# Substitutions in a minibinder against an Actinomycetota glutaredoxin

The site on this glutaredoxin from Actinomycetota posed a problem of mixed chemistry. Prolines, glycines, aromatic rings and leucines formed an uneven surface of helices and loops, with positively charged arginines among them. A binder had to cover the nonpolar groups while leaving the charges either solvated or paired.

Target sequence: MAESEGGEAVFYWRPGCPFCHVLDAGLRRAGVEVTRVDIWADPRAAAEVRSITGGDETVPTVVVGGSAMVNPSTSQVVAAVREHAPHLLRATEETSGGDRGGSRSWLARLLGG

Starting minibinder, 86 residues: NPPPPSPEDEIAIYELYKAIAAYHYLFGGGRPRGSEADRRMIKEMLVRIARENRRALEALREYAETVRHYDEEVYRFVMEVLREVQ

Modelled complex:
Amino acid sequence: MAESEGGEAVFYWRPGCPFCHVLDAGLRRAGVEVTRVDIWADPRAAAEVRSITGGDETVPTVVVGGSAMVNPSTSQVVAAVREHAPHLLRATEETSGGDRGGSRSWLARLLGG
Amino acid sequence: NPPPPSPEDEIAIYELYKAIAAYHYLFGGGRPRGSEADRRMIKEMLVRIARENRRALEALREYAETVRHYDEEVYRFVMEVLREVQ
């Protein structure tokens, strides 16, 4: 039995969820290790998301060390991982600062970011 | 085994999915918030990304196959993009 006291990061998603793909890609770029769980394939995971959201299956939903976030940004997940489970961050070095002039600023306007 | 995506590939794939998410936000759910100009802008952005980056094109094709069974409207839009890319 492994001796693990660190927090866990679980990323709840479903097939065809575009916001799930955005967060997944962002987490991969940020070097965050998560356990990815498809809530349409796992009824217990769907029930867990319902308990987090108060009754619906809103995804993406991320739980880090007991702290739950519904539809979080990559930055919010990274911050939670740094606080609760820093071992899940790989040595990727904060490289996301270069996305300012392209589609990100246009998309942020459209997405309310 | 294919090589891992380059940092440039990862950026392109990320931008691709942001544009798809914007489409879903503006035109999904039966209550469109977006204009025809918004739709055209998203389509043009997706076409450009997919033409300029092979890994993004493959990601878009995989996304289409995934979504064809779960979201017909998004599937049709992605197929419009793919037809224009070729």

All structures were predicted, and all changes in binding came from a computational assessment of those structures rather than from measurement.

In the starting model, the binder's first helix laid Y14, Y17, K18, A21 and H24 along the target helix spanning P18 to G26. Its second helix met the target's C-terminal helix around W106, while its third helix and the following loop reached target P15, G16 and W40. Each candidate was made from the best design so far, called the parent, and compared with it.

## Y63A

Predicted affinity decreased with Y63A. In the parent, this tyrosine on the binder's third helix hydrogen-bonded to the backbone of target G16 and rested against G16 and H21. The candidate could not be placed reliably on the target, but alanine has neither a ring nor a hydroxyl, so both kinds of interaction were probably lost.

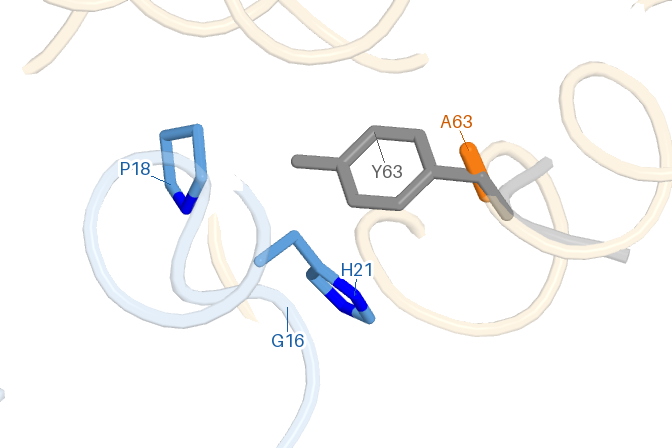
Y63A laid onto the parent's pose, with the old side chain in gray, the new one in orange and target G16, P18 and H21 in blue. The close-ups each come from a single predicted structure, whose polar contacts are dashed; the text goes by what most predictions agree on, which may be fewer bonds.

## Y17I+K18H

The Y17I+K18H candidate was expected to be a weaker binder. On the binder's first helix, Y17 had covered target H21 and V22, while K18 had spanned target V22 and L107. The new contacts were uncertain. Both replacements have less reach, which may have loosened the packing, but the loss could not be assigned to either alone.

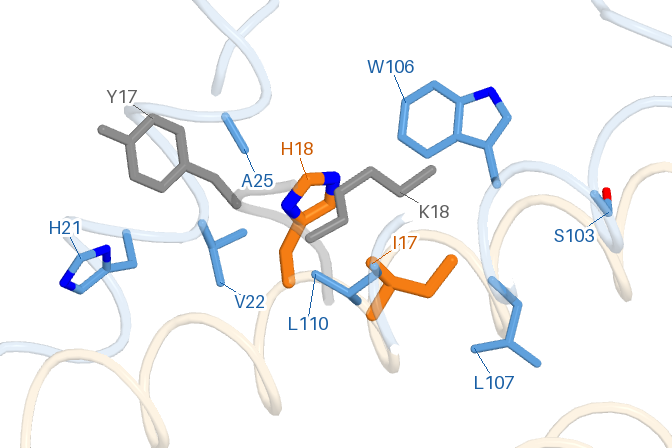
Y17I+K18H near target H21, V22, A25 and L107.

## K18S

K18S on its own gave a predicted loss. Lysine carries its charge at the end of a hydrocarbon stem, which suited nonpolar neighbors such as target V22 and L107. Serine was presumably too short and polar to do the same job, although no dependable model of the complex emerged.

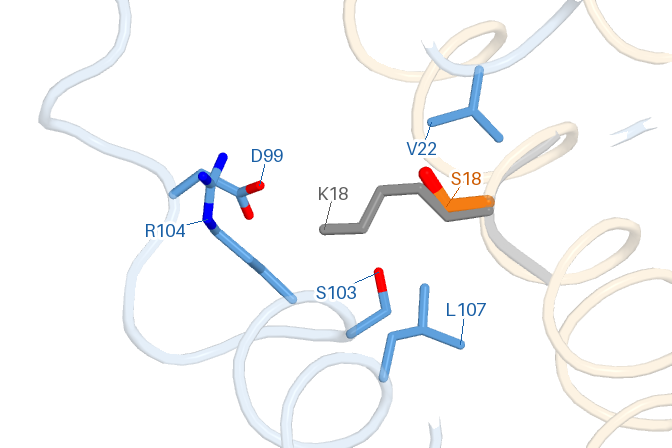
K18S overlaid on the parent's pose, with target V22, R104 and L107.

## Y63L

With Y63L, predicted affinity decreased. Leucine kept some hydrophobic bulk on the third helix, but could not reproduce the hydrogen bond to target G16 or offer a flat face to target H21. Its placement was unresolved. Together with the alanine result, this suggested that a nonpolar side chain was not enough here.

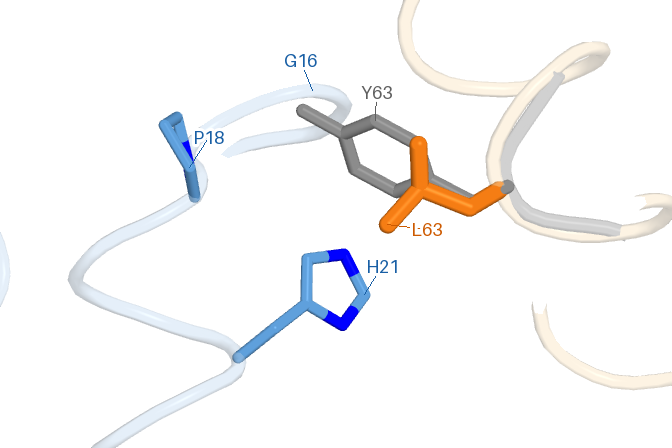
Y63L superimposed on the parent's pose beside target G16, P18 and H21.

## I20L

A predicted loss followed I20L. The parent's isoleucine, on the first helix, only grazed target P18, and leucine merely moved the branch point of the side chain. The candidate had no reliable bound arrangement, and so marginal a contact did not explain the result.

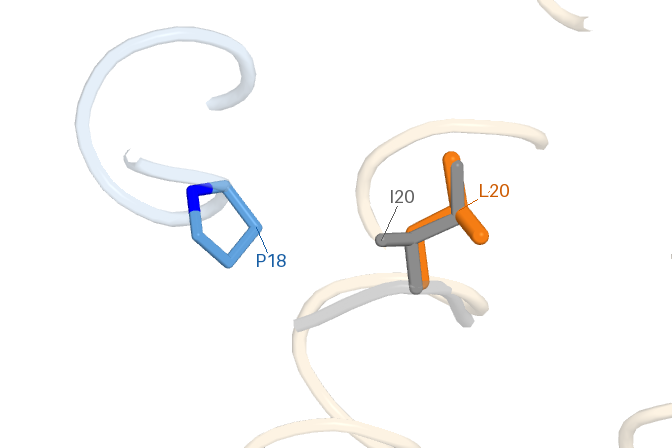
I20L next to target P18.

## Y14F

Y14F was expected to make a weaker binder. The tyrosine on the first helix had lain against target A25 and G26, small residues that let a ring approach the helix closely. Phenylalanine kept the ring, so the hydroxyl apparently mattered. Why was unclear, since the parent showed no hydrogen bond from it to the target and the candidate's binding geometry was uncertain.

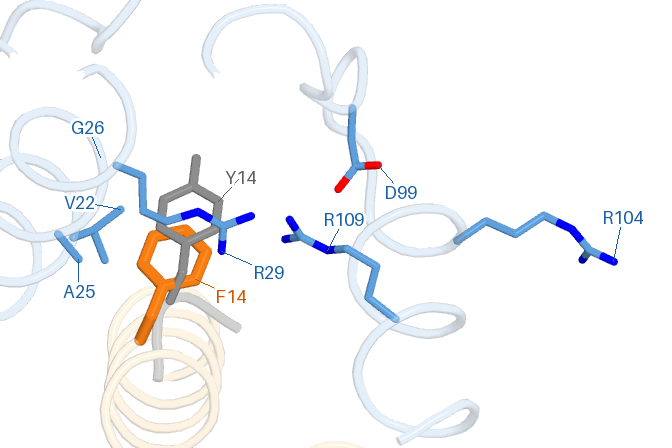
Y14F with target V22, A25, G26 and R29.

## E15R

Predicted affinity was essentially unchanged by E15R, and the parent was retained. The glutamate on the first helix had brushed target R104 and L107, whereas arginine brushed target L111 and G112 in a shifted pose.

Binder D38 gained a salt bridge to target R104 and packing with L107, and binder K18 reached target L110. Meanwhile, binder L26 and M41 lost their contacts with target L110 and W106, respectively. These changes may have roughly cancelled.

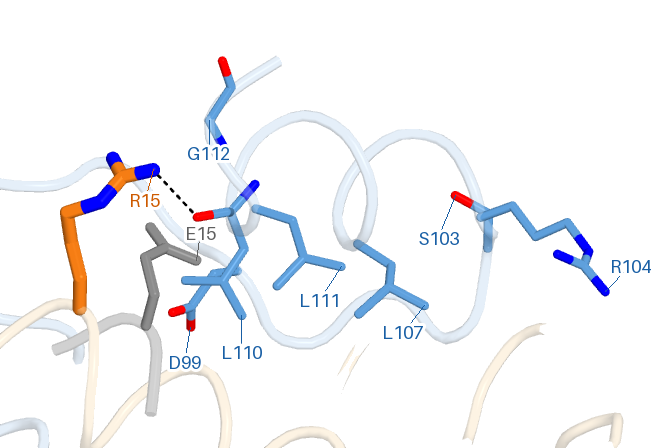
E15R among target R104, L107, L111 and G112.

## A21G

A21G brought a predicted loss. The alanine's methyl group, on the first helix, had sat against target P18 and F19. Glycine removed that group and also tends to destabilize helices. Either effect could have contributed, and there was no trustworthy pose to distinguish them.

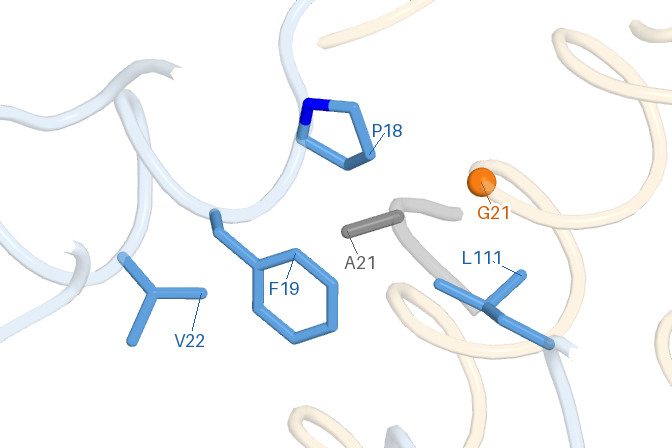
A21G facing target P18, F19, V22 and L111.

## M41A

The M41A candidate was expected to bind about as well as the parent and was not carried forward. Methionine on the second helix had leaned on target W106, which alanine scarcely reached. This contact therefore seemed to contribute little, perhaps because binder I42 and M45 also met the same ring.

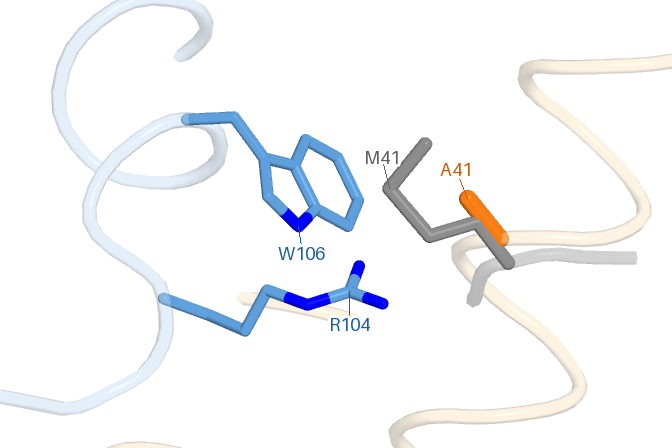
M41A beside target R104 and W106.

## V67R

Predicted affinity decreased with V67R. Valine on the third helix had made only glancing contact with target G16. A long, charged side chain may have been hard to fit beside that loop, though the modelling did not settle where the arginine would lie.

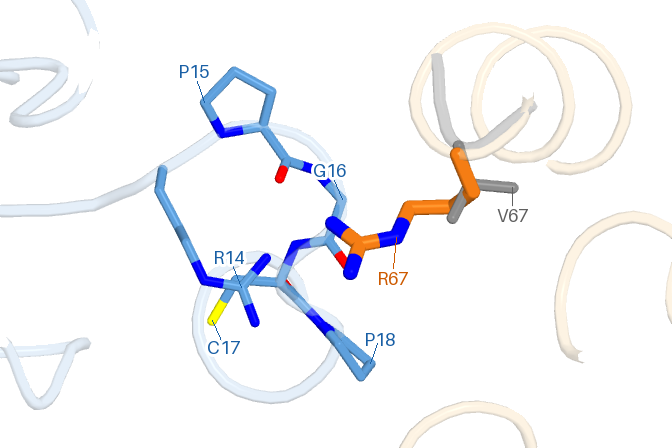
V67R laid onto the parent's pose along target R14, P15, G16, C17 and P18.

## Y63G

Y63G produced a predicted loss. Removing the side chain left nothing to replace the tyrosine's hydrogen bond to target G16 or its packing against G16 and H21. As with alanine and leucine, the complex was poorly defined, consistent with a need for tyrosine's combination of ring and hydroxyl.

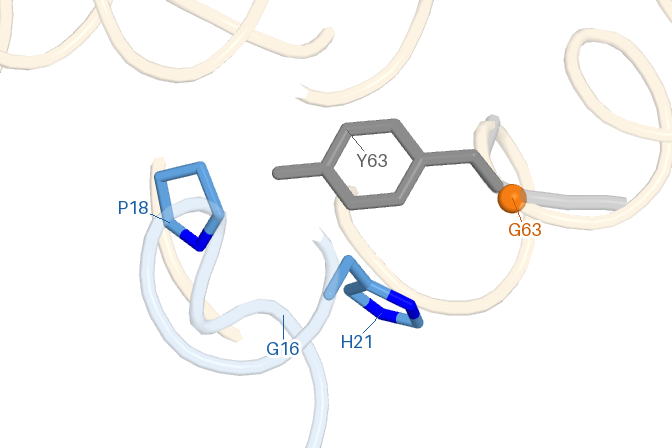
Y63G placed on the parent's pose near target G16, P18 and H21.

## Y14Q

A weaker binder was expected from Y14Q. Glutamine offered polarity but no aromatic surface to lay over target A25 and G26, and its contacts could not be established. Since phenylalanine had also fallen short, the position appeared to prefer a ring and a polar tip together.

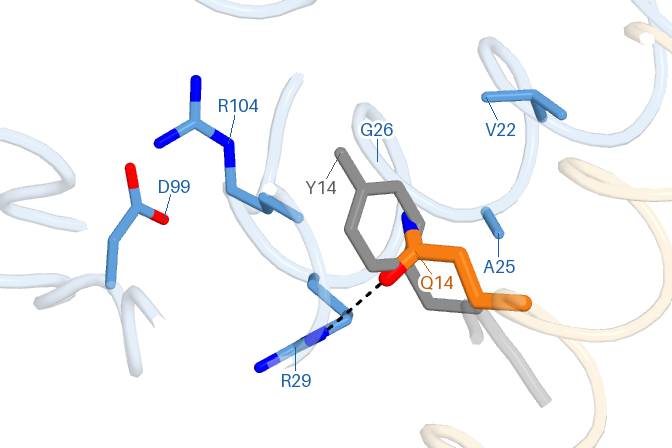
Y14Q near target V22, A25, G26 and R29.

## I11D

I11D gave a large predicted gain. Isoleucine on the first helix had only skimmed target R29, whereas aspartate formed a salt bridge with it. The likely explanation was that a carboxylate supplied the complementary charge that a hydrocarbon could not. This candidate became the parent.

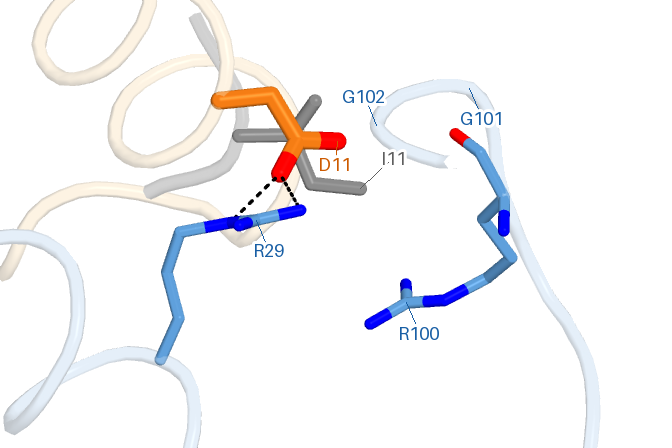
I11D with target R29, R100, G101 and G102.

## Y70I

Predicted affinity increased with Y70I. In the parent, this binder loop residue lay against target W40, and isoleucine preserved that contact. Elsewhere, binder A21 gained packing with target L111. The more compact side chain may have let the binder settle a little differently, as the local contact alone did not explain the gain. The parent now carried I11D+Y70I.

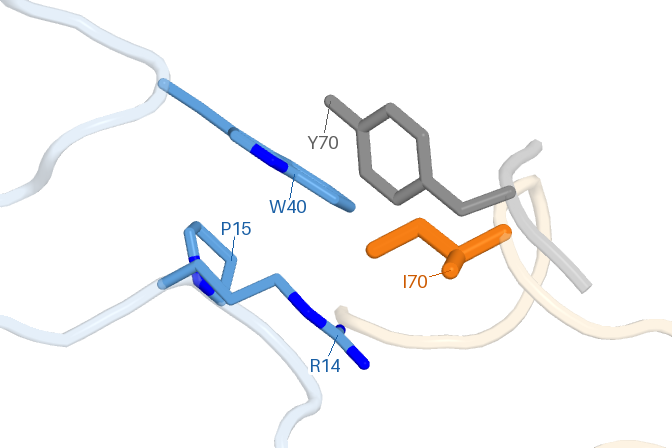
Y70I beside target R14, P15 and W40.

## A21I+Y25L

A21I+Y25L gave a large predicted loss. On the parent's first helix, A21 had nestled among target P18, F19 and L111, and Y25 had contacted target L110. No convincing complex was obtained for the candidate. A branched isoleucine may have crowded the space that held the methyl group, but its effect could not be separated from that of Y25L.

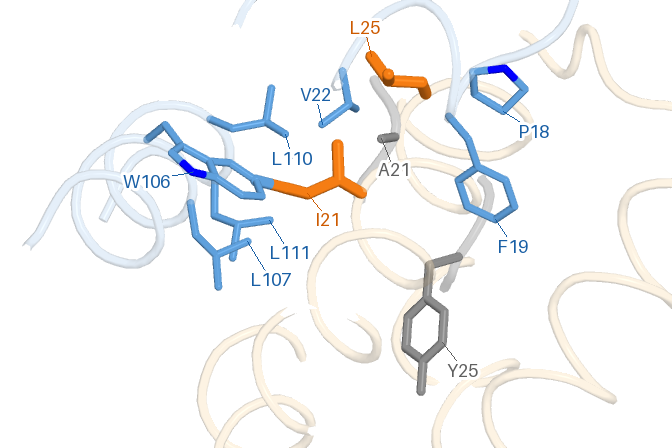
A21I+Y25L facing target P18, F19, L110 and L111.

## A21W

Predicted affinity decreased sharply with A21W. The indole was probably too large for the space bounded by target P18, F19 and L111, although its position remained uncertain. Given the earlier loss with glycine, the site seemed to suit a small side chain better than either a bulky one or none.

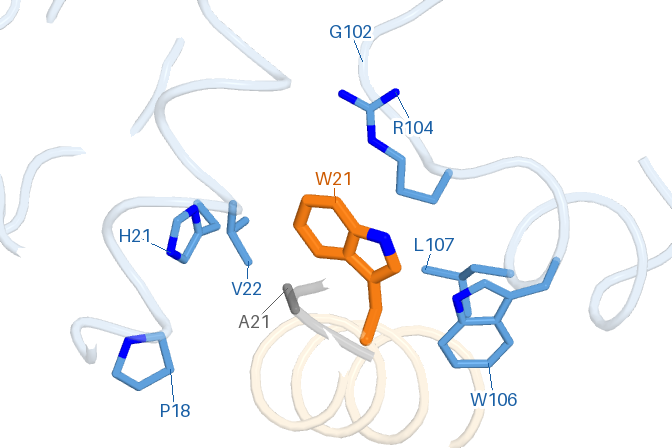
A21W with target P18, H21, V22, W106 and L107.

## Y17Q

The Y17Q candidate was expected to be a much weaker binder. Tyrosine had provided a broad, rigid surface against target H21 and V22, which a flexible, polar glutamine was unlikely to match. The new interface could not be modelled with confidence. Unlike Y17I+K18H, this candidate isolated binder position 17 and pointed to the importance of its tyrosine.

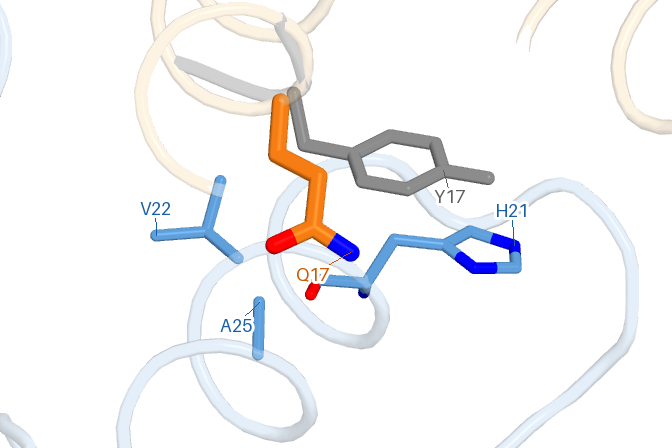
Y17Q overlaid on the parent's pose by target H21, V22 and A25.

## D11H

D11H led to a predicted loss. In the current parent, aspartate formed salt bridges with target R29 and R100 and also packed against R100. Histidine, usually uncharged at neutral pH, kept only a faint contact with R29. Binder K18 and L26 also lost their packing with target L111 and L110, respectively. The result supported the inference that negative charge mattered at this position.

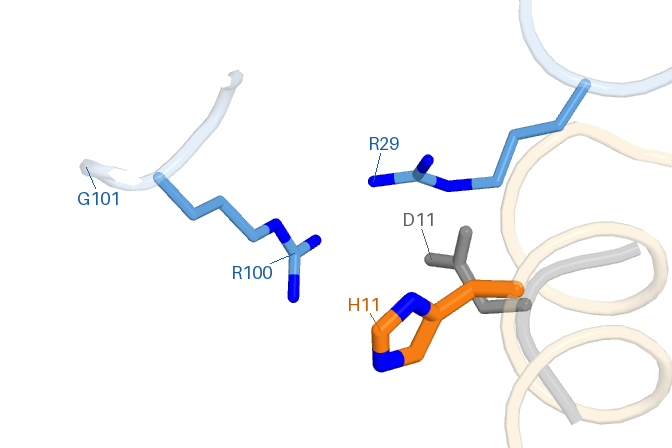
D11H near target R29, R100 and G101.

## Y25M+V74M

Predicted affinity increased greatly with Y25M+V74M, and both substitutions were kept. On the first helix, M25 retained the tyrosine's contact with target L110 and also reached target F19. On the fourth helix, V74 had made no consistent target contact, and M74 just grazed target P18. Binder L26 and I42 gained packing against target W106, while binder Y14 and K18 lost theirs with target V22.

A flexible, nonpolar methionine plausibly fitted between target F19 and L110 better than a rigid ring did. Neither substitution was tested alone, however, so the gain belonged to the pair.

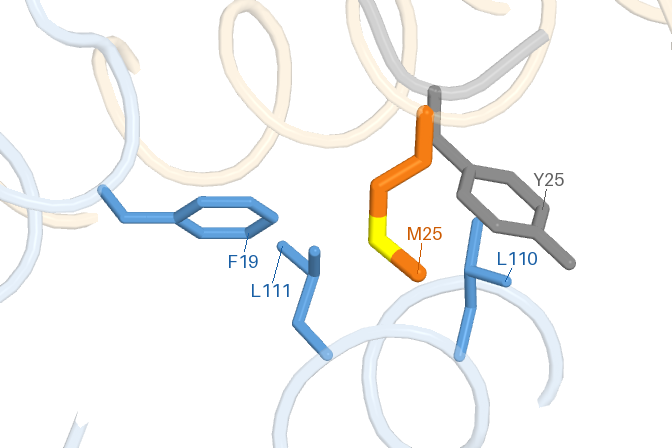
Y25M among target F19, L110 and L111.

## I11D+Y25M+Y70I+V74M

The best design overall carried I11D+Y25M+Y70I+V74M. It was expected to be a much stronger binder than the starting design, and its interface was predicted with confidence.

Final sequence: NPPPPSPEDEDAIYELYKAIAAYHMLFGGGRPRGSEADRRMIKEMLVRIARENRRALEALREYAETVRHIDEEMYRFVMEVLREVQ

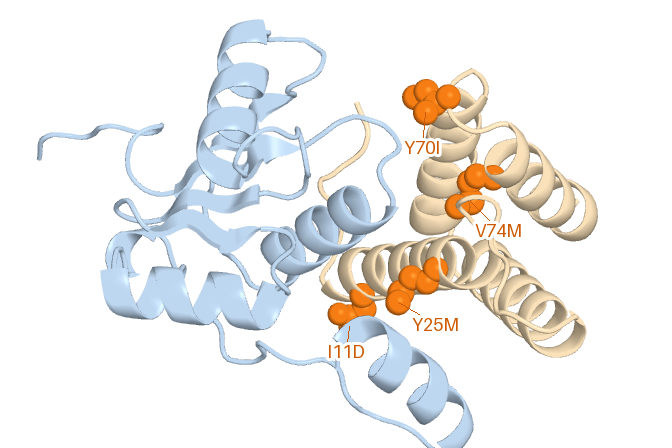
The whole final complex, with the target in pale blue, the binder in pale orange and the side chains that differ from the start as orange spheres.

## What the target wanted from a binder

The predictions favored an interface built on binder tyrosines: Y14 over target A25 and G26, Y17 against target H21 and V22, and Y63 hydrogen-bonded to the backbone of target G16. They also favored a small alanine at binder position 21, facing target P18 and F19, and an acidic side chain at binder position 11 to pair with target R29. Isoleucine was preferred to tyrosine at binder position 70, beside target W40. Methionines at binder positions 25 and 74 were favored as a pair, with M25 bridging target F19 and L110.

The predictions argued against replacing Y14, Y17 or Y63 on the binder, putting glycine or a bulky residue at its position 21, shortening its K18 or removing the charge from its D11. I20L and V67R were also unfavorable despite their sparse original contacts, so a light touch on the target did not make a position safe to change. Binder positions 15 and 41 tolerated the substitutions tried, with no predicted benefit.